The starting design is a 65-residue minibinder modelled with its second and third helices lying against the target, a putative thioesterase domain-containing protein from Gammaproteobacteria.

Target sequence: MTDRSALCDELSATWHREIPIVVAMGVTVEAYDGRALSVRAPLQPNRNVHGTTFAGSLYSACVLTAWGAVWLALRERGLAGVIYASESTVQYRKAVDRDFVCRCAPDAEALRAGLDKLEASGRASFDLVSTIDNDDKRAVTFNGTYVVHAKPAP

Starting binder sequence: MKNANGYTEEEMKAIIRKIFKENPDKSLSKLMYMAYPKVMKDEPLEGNLHFAEIAAERAEARAAQ

In silico complex, binder last:
């Protein structure tokens, strides 16, 4: 059984070490239930010229959340791999004028199938959705394709 | 010596460490929520850096058991 709180700490430490811009954004893990990941980021360091949230920060938070969900799923299965986004789209429907939460809840069956394929063939692709809501309305929707290449497990 | 929040670097780190120590099972987002208004809001980049360093220490400690 995997300690999920410790895995979230490891994810955050990985971001701190390998992707320093995440630190500047102030992104933290809010919740992880073994499949769905949410992160939180403060408005202030991510402001645009209008005092709402910079679109690049919203995009980056979405990218990181989906990446993190895959990273955690690998760790839950005892697998290792290199994860990169191959393509994505983002829709900005509403301004984000406060601290925000980004969520990625991978489809459970698709996630399992992708992990099985990674284990069997060394490569898998995951189509993921990250969302940010403001006042219970969808503000940002991100769709990304993530490719994972297996590494030997430690 | 003091930053815009009224703290030295050492004071800021000490406050963040105390929050972690007193709340060992809280998520990083809850810990940041607790730290942010006190030591980080007017120096978010410096504060975010120190928070991340202390969070990494917790990760290392948990990995070592």
């Amino acid at each position: 059984m995997t300690d999920r709180s410790a895995l979230c700490d490891e994810l955050s430490a990985t971001w701190h070490r390998e992707i320093p811009i995440v630190v500047a954004m102030g992104v933290t893990v809010e919740a992880y239930d073994g499949r769905a990941l949410s992160v939180r980021a403060p408005l202030q360091p991510n402001r645009n010229v209008h005092g709402t949230t910079f679109a690049g920060s919203l995009y980056s938070a979405c990218v990181l959340t989906a990446w993190g969900a895959v990273w955690l799923a690998l760790r839950e299965r005892g697998l290792a791999g290199v994860i990169y986004a191959s393509e994505s789209t983002v829709q900005y429907r509403k301004a984000v004028d406060r601290d925000f939460v980004c969520r990625c809840a991978p489809d459970a069956e698709a996630l399992r199938a992708g992990l099985d394929k990674l284990e069997a063939s060394g490569r898998a692709s995951f189509d993921l959705v990250s969302t940010i809501d403001n006042d219970d309305k969808r503000a940002v929707t991100f769709n990304g394709t993530y490719v994972v290449h297996a590494k030997p497990a430690p | 010596m003091k930053n815009a929040n009224g703290y030295t670097e050492e004071e800021m780190k000490a406050i963040i460490r105390k929050i972690f120590k007193e709340n060992p099972d809280k998520s990083l987002s809850k810990l940041m929520y607790m730290a942010y208004p006190k030591v980080m809001k007017d120096e978010p980049l410096e504060g975010n850096l120190h928070f991340a360093e202390i969070a990494a220490e917790r990760a290392e400690a948990r990995a070592a058991q």

In binder helix 2, Ser29 pairs its backbone with target Val29, Leu28 and Met32 rest on target Thr28, and Tyr36 meets target Pro42. In helix 3, Asn48 hydrogen-bonds to the backbone of target Ala24, while Arg58 and Arg62 form salt bridges with target Asp9. All structures and binding effects here are computed and await experimental confirmation. Each trial modifies the best design so far, called the baseline.

## Trial 1: M32Y

Binder Met32, in helix 2, lies against target Gly26 and Thr28. With M32Y in place, the binder is predicted to bind better, and the replacement enters the baseline. Tyr32 spans target Thr28 and Pro42, while binder Tyr33 gains contact with target Arg40 and a hydrogen bond to the Ala41 backbone. The rigid ring may seat this helix more favorably.

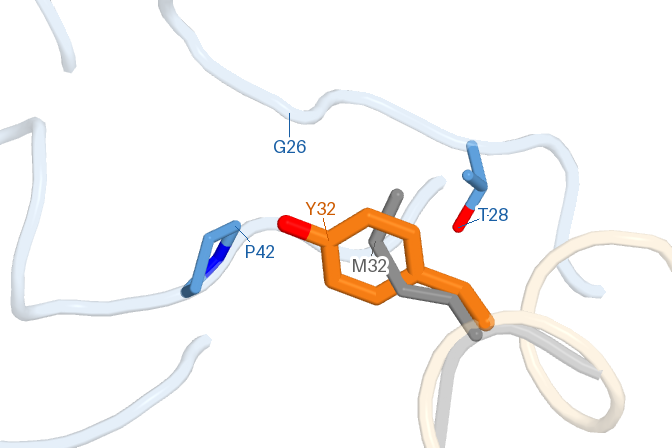
M32Y (old side chain gray, new orange) with target Gly26, Thr28 and Pro42 (blue). The close-ups each come from a single predicted structure, whose polar contacts are dashed; the text counts only contacts that most of the models share.

## Trial 2: S27R

Binder Ser27, in the loop before helix 2, touches target Glu30. Owing to S27R, the modelled complex weakens sharply. No reliable binding arrangement emerges, despite the complementary charges, so contacts cannot explain the loss.

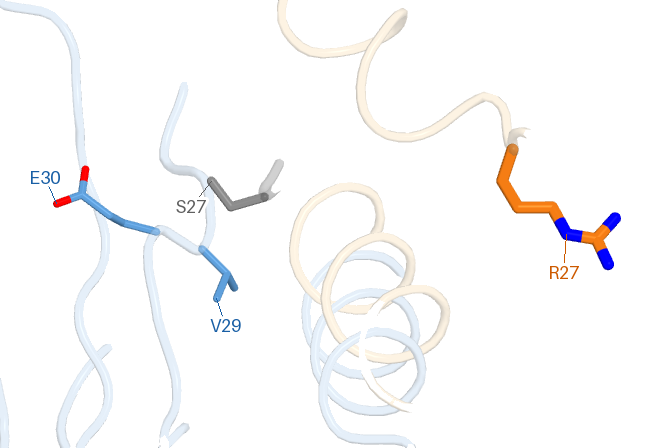
S27R overlaid on the baseline pose, near target Val29 and Glu30.

## Trial 3: Y36L

Binder Tyr36, in helix 2, hydrogen-bonds to target Gln44 in the baseline. Predicted binding with Y36L worsens greatly, and the binder's placement becomes uncertain. Leucine lacks both the hydroxyl and the reach of tyrosine, either of which may matter here.

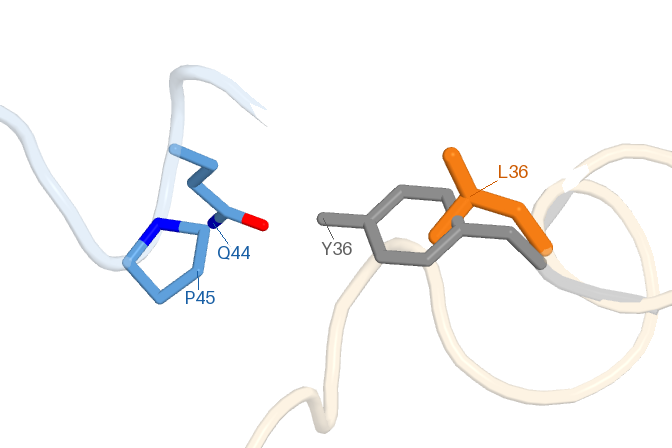
Y36L overlaid on the baseline pose, near target Gln44 and Pro45.

## Trial 4: S27E and L28R

Binder Ser27 contacts target Glu30, while Leu28 grazes target Cys8, Asp9, Ser12, Thr28 and Val29. The S27E/L28R variant is expected to bind far less strongly and has no dependable pose. Repulsion from Glu30 or crowding by arginine could contribute, but the effects cannot be separated.

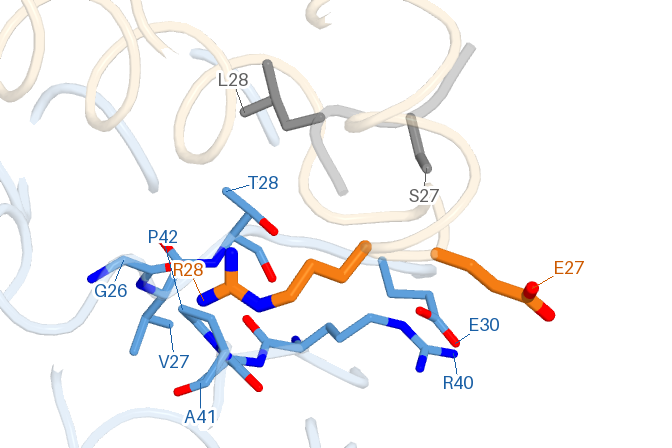
S27E and L28R overlaid on the baseline pose, near target Thr28, Glu30 and Arg40.

## Trial 5: A59V

Binder Ala59, in helix 3, rests on target Asp9. Relative to the baseline, A59V weakens the predicted association. Valine additionally reaches target Glu10 and Ala13, but helix 2 contacts rearrange, losing hydrogen bonds to target Val29, Glu30 and Ala41 while gaining one to Thr28. Extra bulk on one helix seems to unsettle the other.

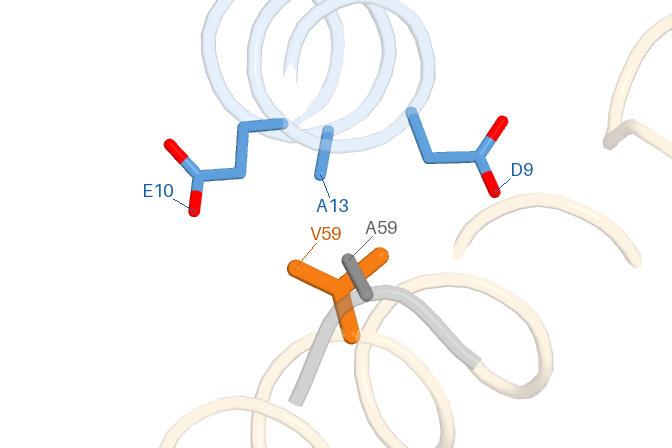
A59V with target Asp9, Glu10 and Ala13.

## Trial 6: N48L

Binder Asn48, in helix 3, hydrogen-bonds to the backbone of target Val23 and Ala24. With N48L in place, the binder is predicted to bind much worse and cannot be placed reliably. Leucine is similar in size but has no amide, suggesting that those hydrogen bonds matter.

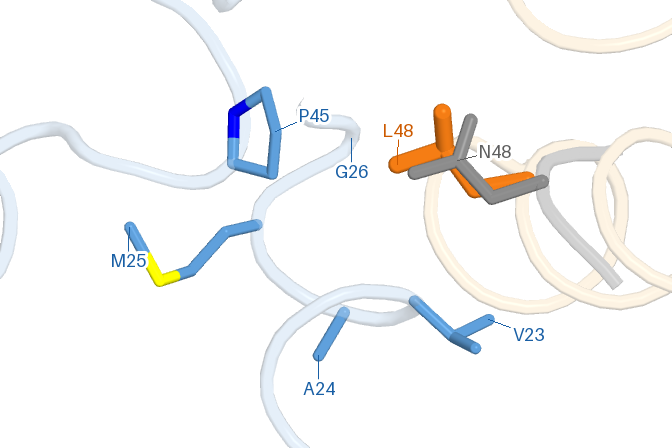
N48L with target Val23, Ala24, Met25 and Gly26.

## Trial 7: N48D and A52N

Binder Asn48 engages the target backbone, and Ala52, one turn along, sits against target His16 and Val23. Owing to N48D and A52N together, the computed complex weakens greatly, leaving its geometry unresolved. Aspartate cannot donate hydrogen bonds as an amide does, and Asn52 may be too bulky; either could be responsible.

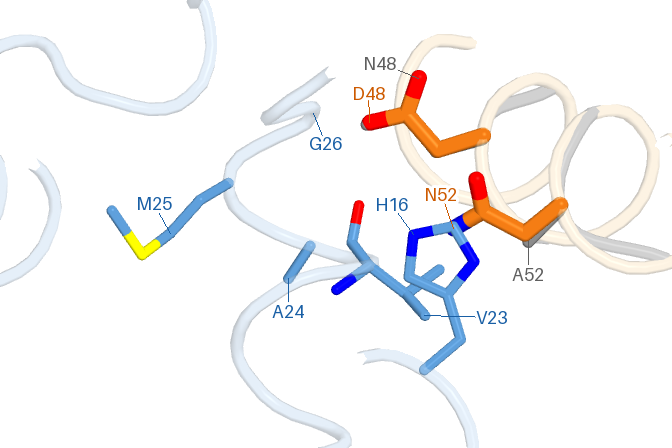
N48D and A52N overlaid on the baseline pose, near target His16, Val23 and Ala24.

## Trial 8: S29D

Binder Ser29 pairs with the backbone of target Val29 and hydrogen-bonds to Glu30. Modelled binding with S29D worsens sharply, and no convincing pose remains. A carboxylate this close to Glu30 would plausibly be repelled, disturbing the backbone pairing.

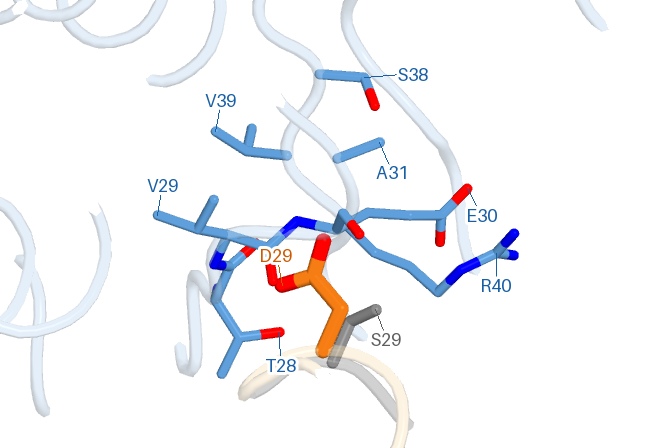
S29D overlaid on the baseline pose, near target Thr28, Val29 and Glu30.

## Trial 9: L28D

Binder Leu28, early in helix 2, only brushes the target around Cys8, Asp9 and Thr28. The L28D variant is predicted to bind far less strongly, without a settled orientation. Aspartate may be repelled by target Asp9, or leucine may support the binder's own fold.

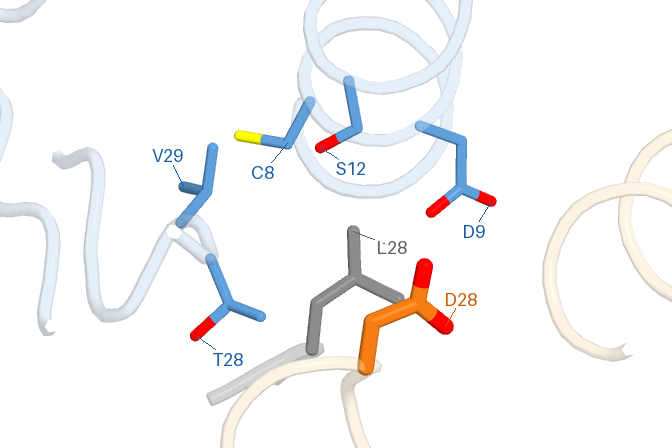
L28D with target Cys8, Asp9, Ser12, Thr28 and Val29.

## Trial 10: R62Y

Binder Arg62, late in helix 3, hydrogen-bonds to target Ser5, touches Ala6 and forms a salt bridge with Asp9. Against the baseline, R62Y greatly weakens the computed association. The pose becomes unreliable, perhaps because a neutral ring cannot reproduce the charge pairing.

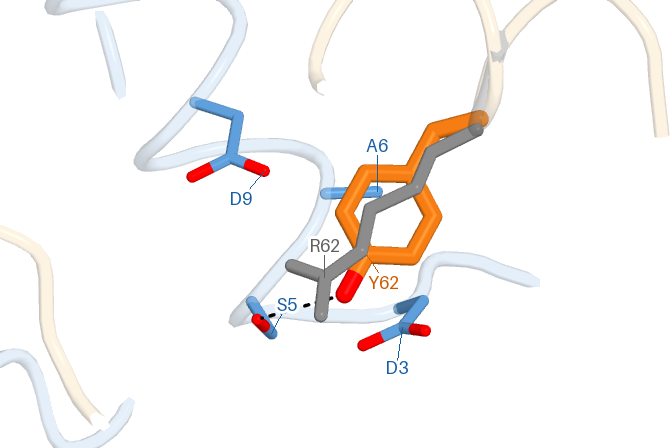
R62Y with target Asp3, Ser5, Ala6 and Asp9.

## Trial 11: R62Q

Glutamine now replaces the same binder arginine facing target Ser5, Ala6 and Asp9. With R62Q in place, the binder is expected to bind much worse. Gln62 hydrogen-bonds to Asp9 but loses the other contacts, suggesting that a neutral hydrogen bond is an insufficient substitute.

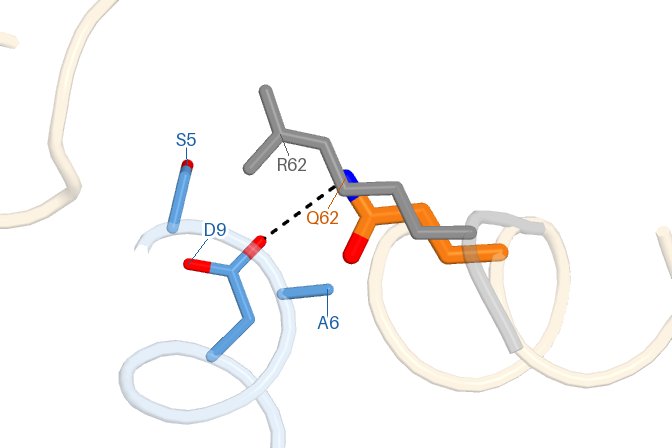
R62Q with target Ser5, Ala6 and Asp9.

## Trial 12: R62M

Methionine, long and flexible, replaces binder Arg62 at its salt bridge with target Asp9. Owing to R62M, the modelled complex weakens. Met62 lies against target Ala6 and Asp9 without polar bonds. That retained packing may explain why the loss is milder than with glutamine or tyrosine.

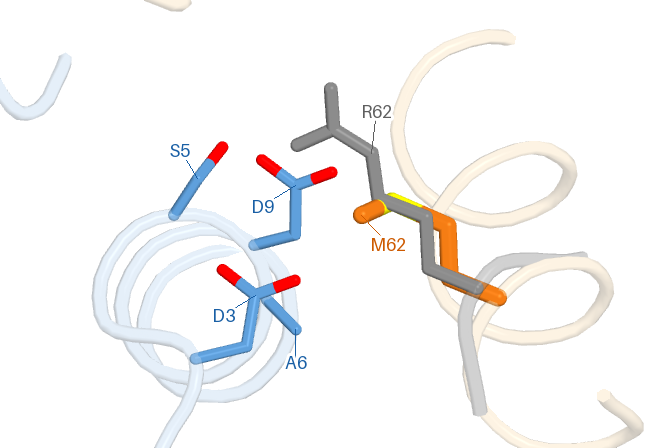
R62M with target Asp3, Ser5, Ala6 and Asp9.

## Trial 13: A59K and R62M

Binder Ala59 and Arg62 both contact target Asp9. Predicted binding with A59K and R62M worsens greatly, with no trustworthy placement. Because R62M alone costs less, lysine appears to add a penalty, consistent with limited room at position 59.

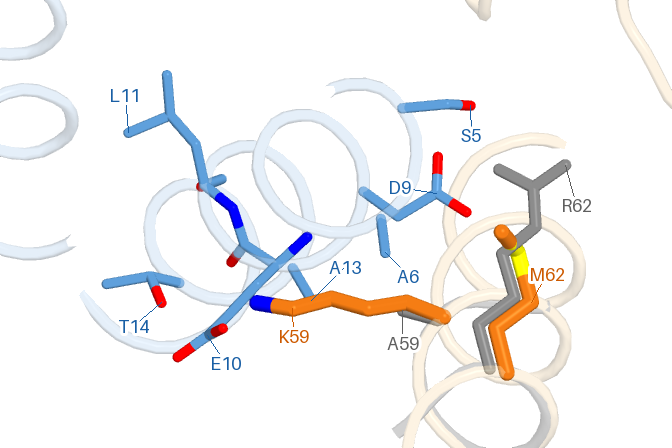
A59K and R62M overlaid on the baseline pose, near target Ser5, Asp9 and Ala13.

## Trial 14: K41A and N48K

Binder Lys41, in helix 2, lightly touches target Gln44, while Asn48 bonds to target Val23 and Ala24. The K41A/N48K variant is predicted to bind far less strongly, and its pose is undetermined. Losing the amide fits the earlier Asn48 results, although K41A may contribute.

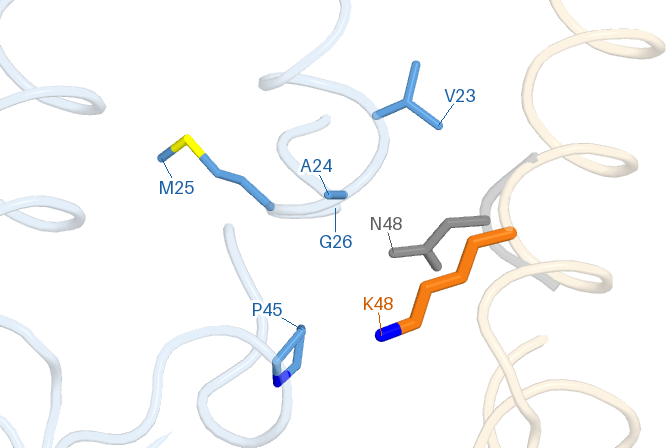
N48K overlaid on the baseline pose, near target Val23, Ala24 and Pro45.

## Trial 15: E43S and E53N

Neither binder Glu43, in a loop, nor Glu53, in helix 3, contacts the target steadily. Relative to the baseline, E43S and E53N greatly strengthen the predicted association, and both are carried forward.

Asn53 hydrogen-bonds to target His16, while Ser43 makes no lasting contact. Binder Pro44 settles against target Gln44 and Pro45, although Ser29 loses its hydrogen bond to target Glu30 and Tyr33 leaves target Pro42. Shedding negative charge may suit a site bearing several acidic residues, but neither replacement can be credited alone.

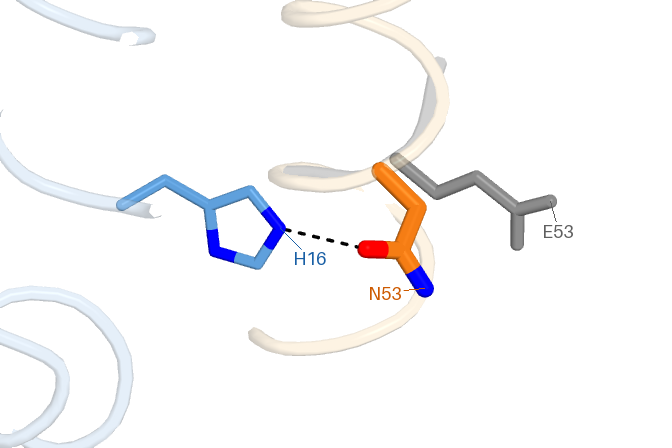
E53N with target His16.

## Trial 16: S27R

Binder Ser27 still touches target Glu30 in the updated baseline. With S27R in place, the binder is predicted to bind worse. Arg27 now forms a salt bridge with Glu30 and a hydrogen bond to its backbone, apparently favorable contacts that leave the decline unexplained.

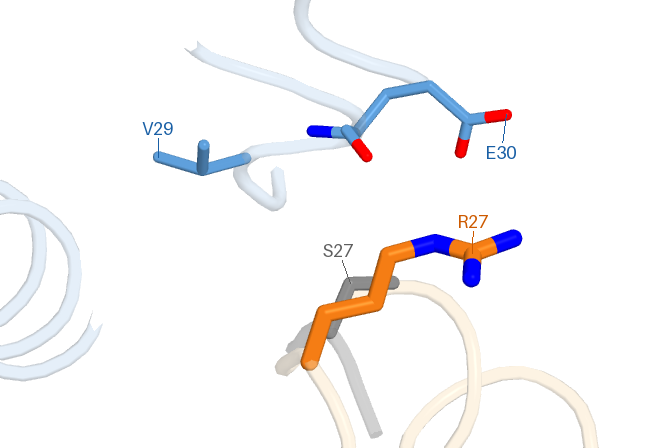
S27R with target Val29 and Glu30.

## Trial 17: N48L

Binder Asn48 retains its bonds to the backbone of target Val23 and Ala24 in this baseline. Owing to N48L, the computed complex again weakens sharply and lacks a credible pose. The gains elsewhere apparently cannot compensate for the missing amide.

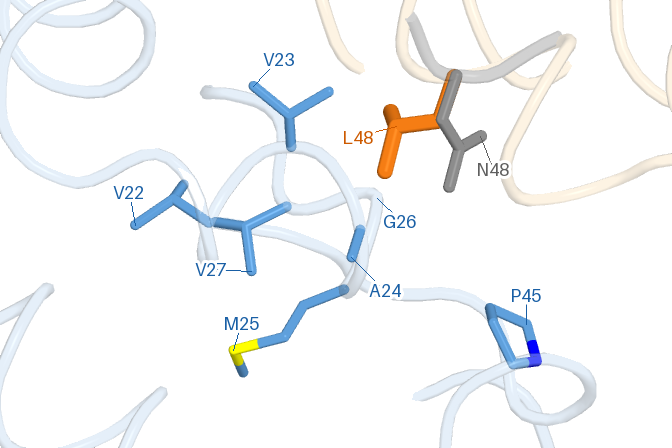
N48L overlaid on the baseline pose, near target Val23, Ala24 and Gly26.

## Trial 18: K41W and R58Y

The backbone of binder Lys41 now hydrogen-bonds to target Gln44, and Arg58 pairs with target Asp9. Predicted binding with K41W and R58Y worsens greatly, leaving no well-defined arrangement. The lost salt bridge is a plausible cause, though the bulky tryptophan may also interfere.

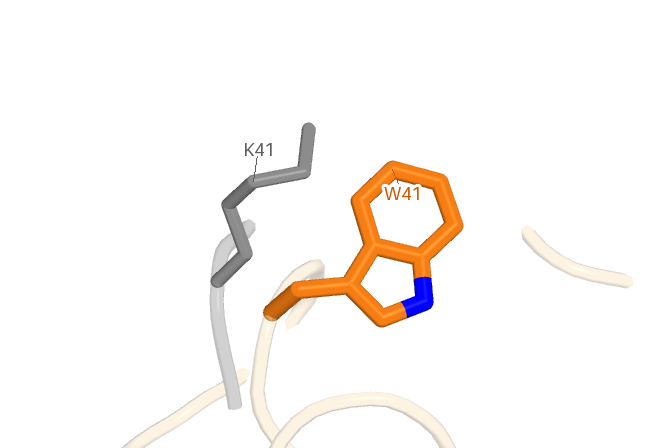
K41W, with no target residue near enough to be drawn.

## Trial 19: A56D

Binder Ala56, in helix 3, just reaches target Ala13 and His16. The A56D variant is expected to bind more strongly and becomes the baseline. Asp56 presses against both residues and hydrogen-bonds to His16, which loses its bond to binder Asn53. Aspartate may be the better-placed partner for this histidine while also filling a gap.

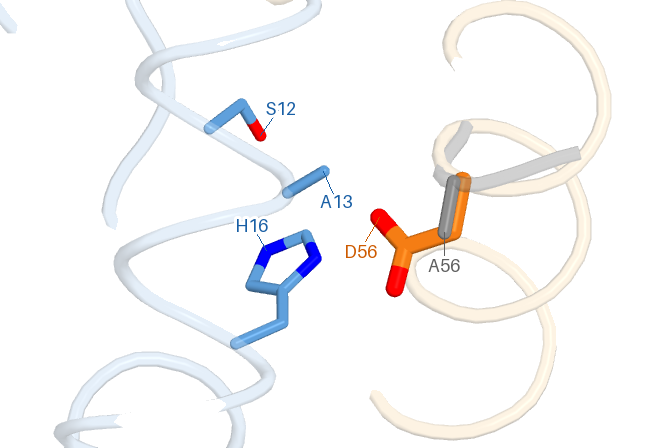
A56D with target Ser12, Ala13 and His16.

## The resulting design and the target's preferences

The best design overall carries M32Y, E43S, E53N and A56D. It is predicted to bind far better than the starting design, with a confidently modelled interface.

Final binder sequence: MKNANGYTEEEMKAIIRKIFKENPDKSLSKLYYMAYPKVMKDSPLEGNLHFANIADERAEARAAQ

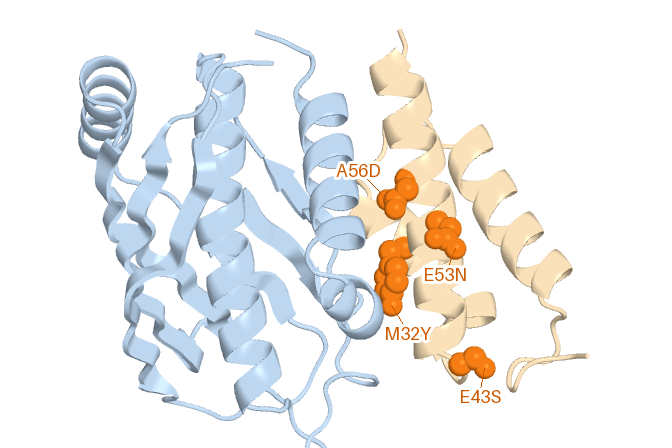
The final complex, with the target pale blue, the binder pale orange and the replaced side chains as orange spheres.

Along binder helix 2, the predictions favor serine at 29, pairing with the backbone of target Val29, and tyrosines at 32 and 36, covering target Thr28, Pro42 and Gln44. Binder Tyr33 extends this patch, although it is never varied. Along helix 3, they favor an amide at 48 for the backbone of target Val23 and Ala24, aspartate at 56 for target His16, a small residue at 59, and arginine at 62 for target Asp9. Support for binder Ala52, Arg58 and neutral polar residues at 43 and 53 comes only from paired replacements.

The predictions disfavor aspartate at binder positions 28 and 29, arginine at 27, added bulk at 59, and every tested substitute for Asn48 or Arg62. Additional local contacts are not sufficient in these models: the target appears to prefer side chains that add to the interface while leaving both helices seated.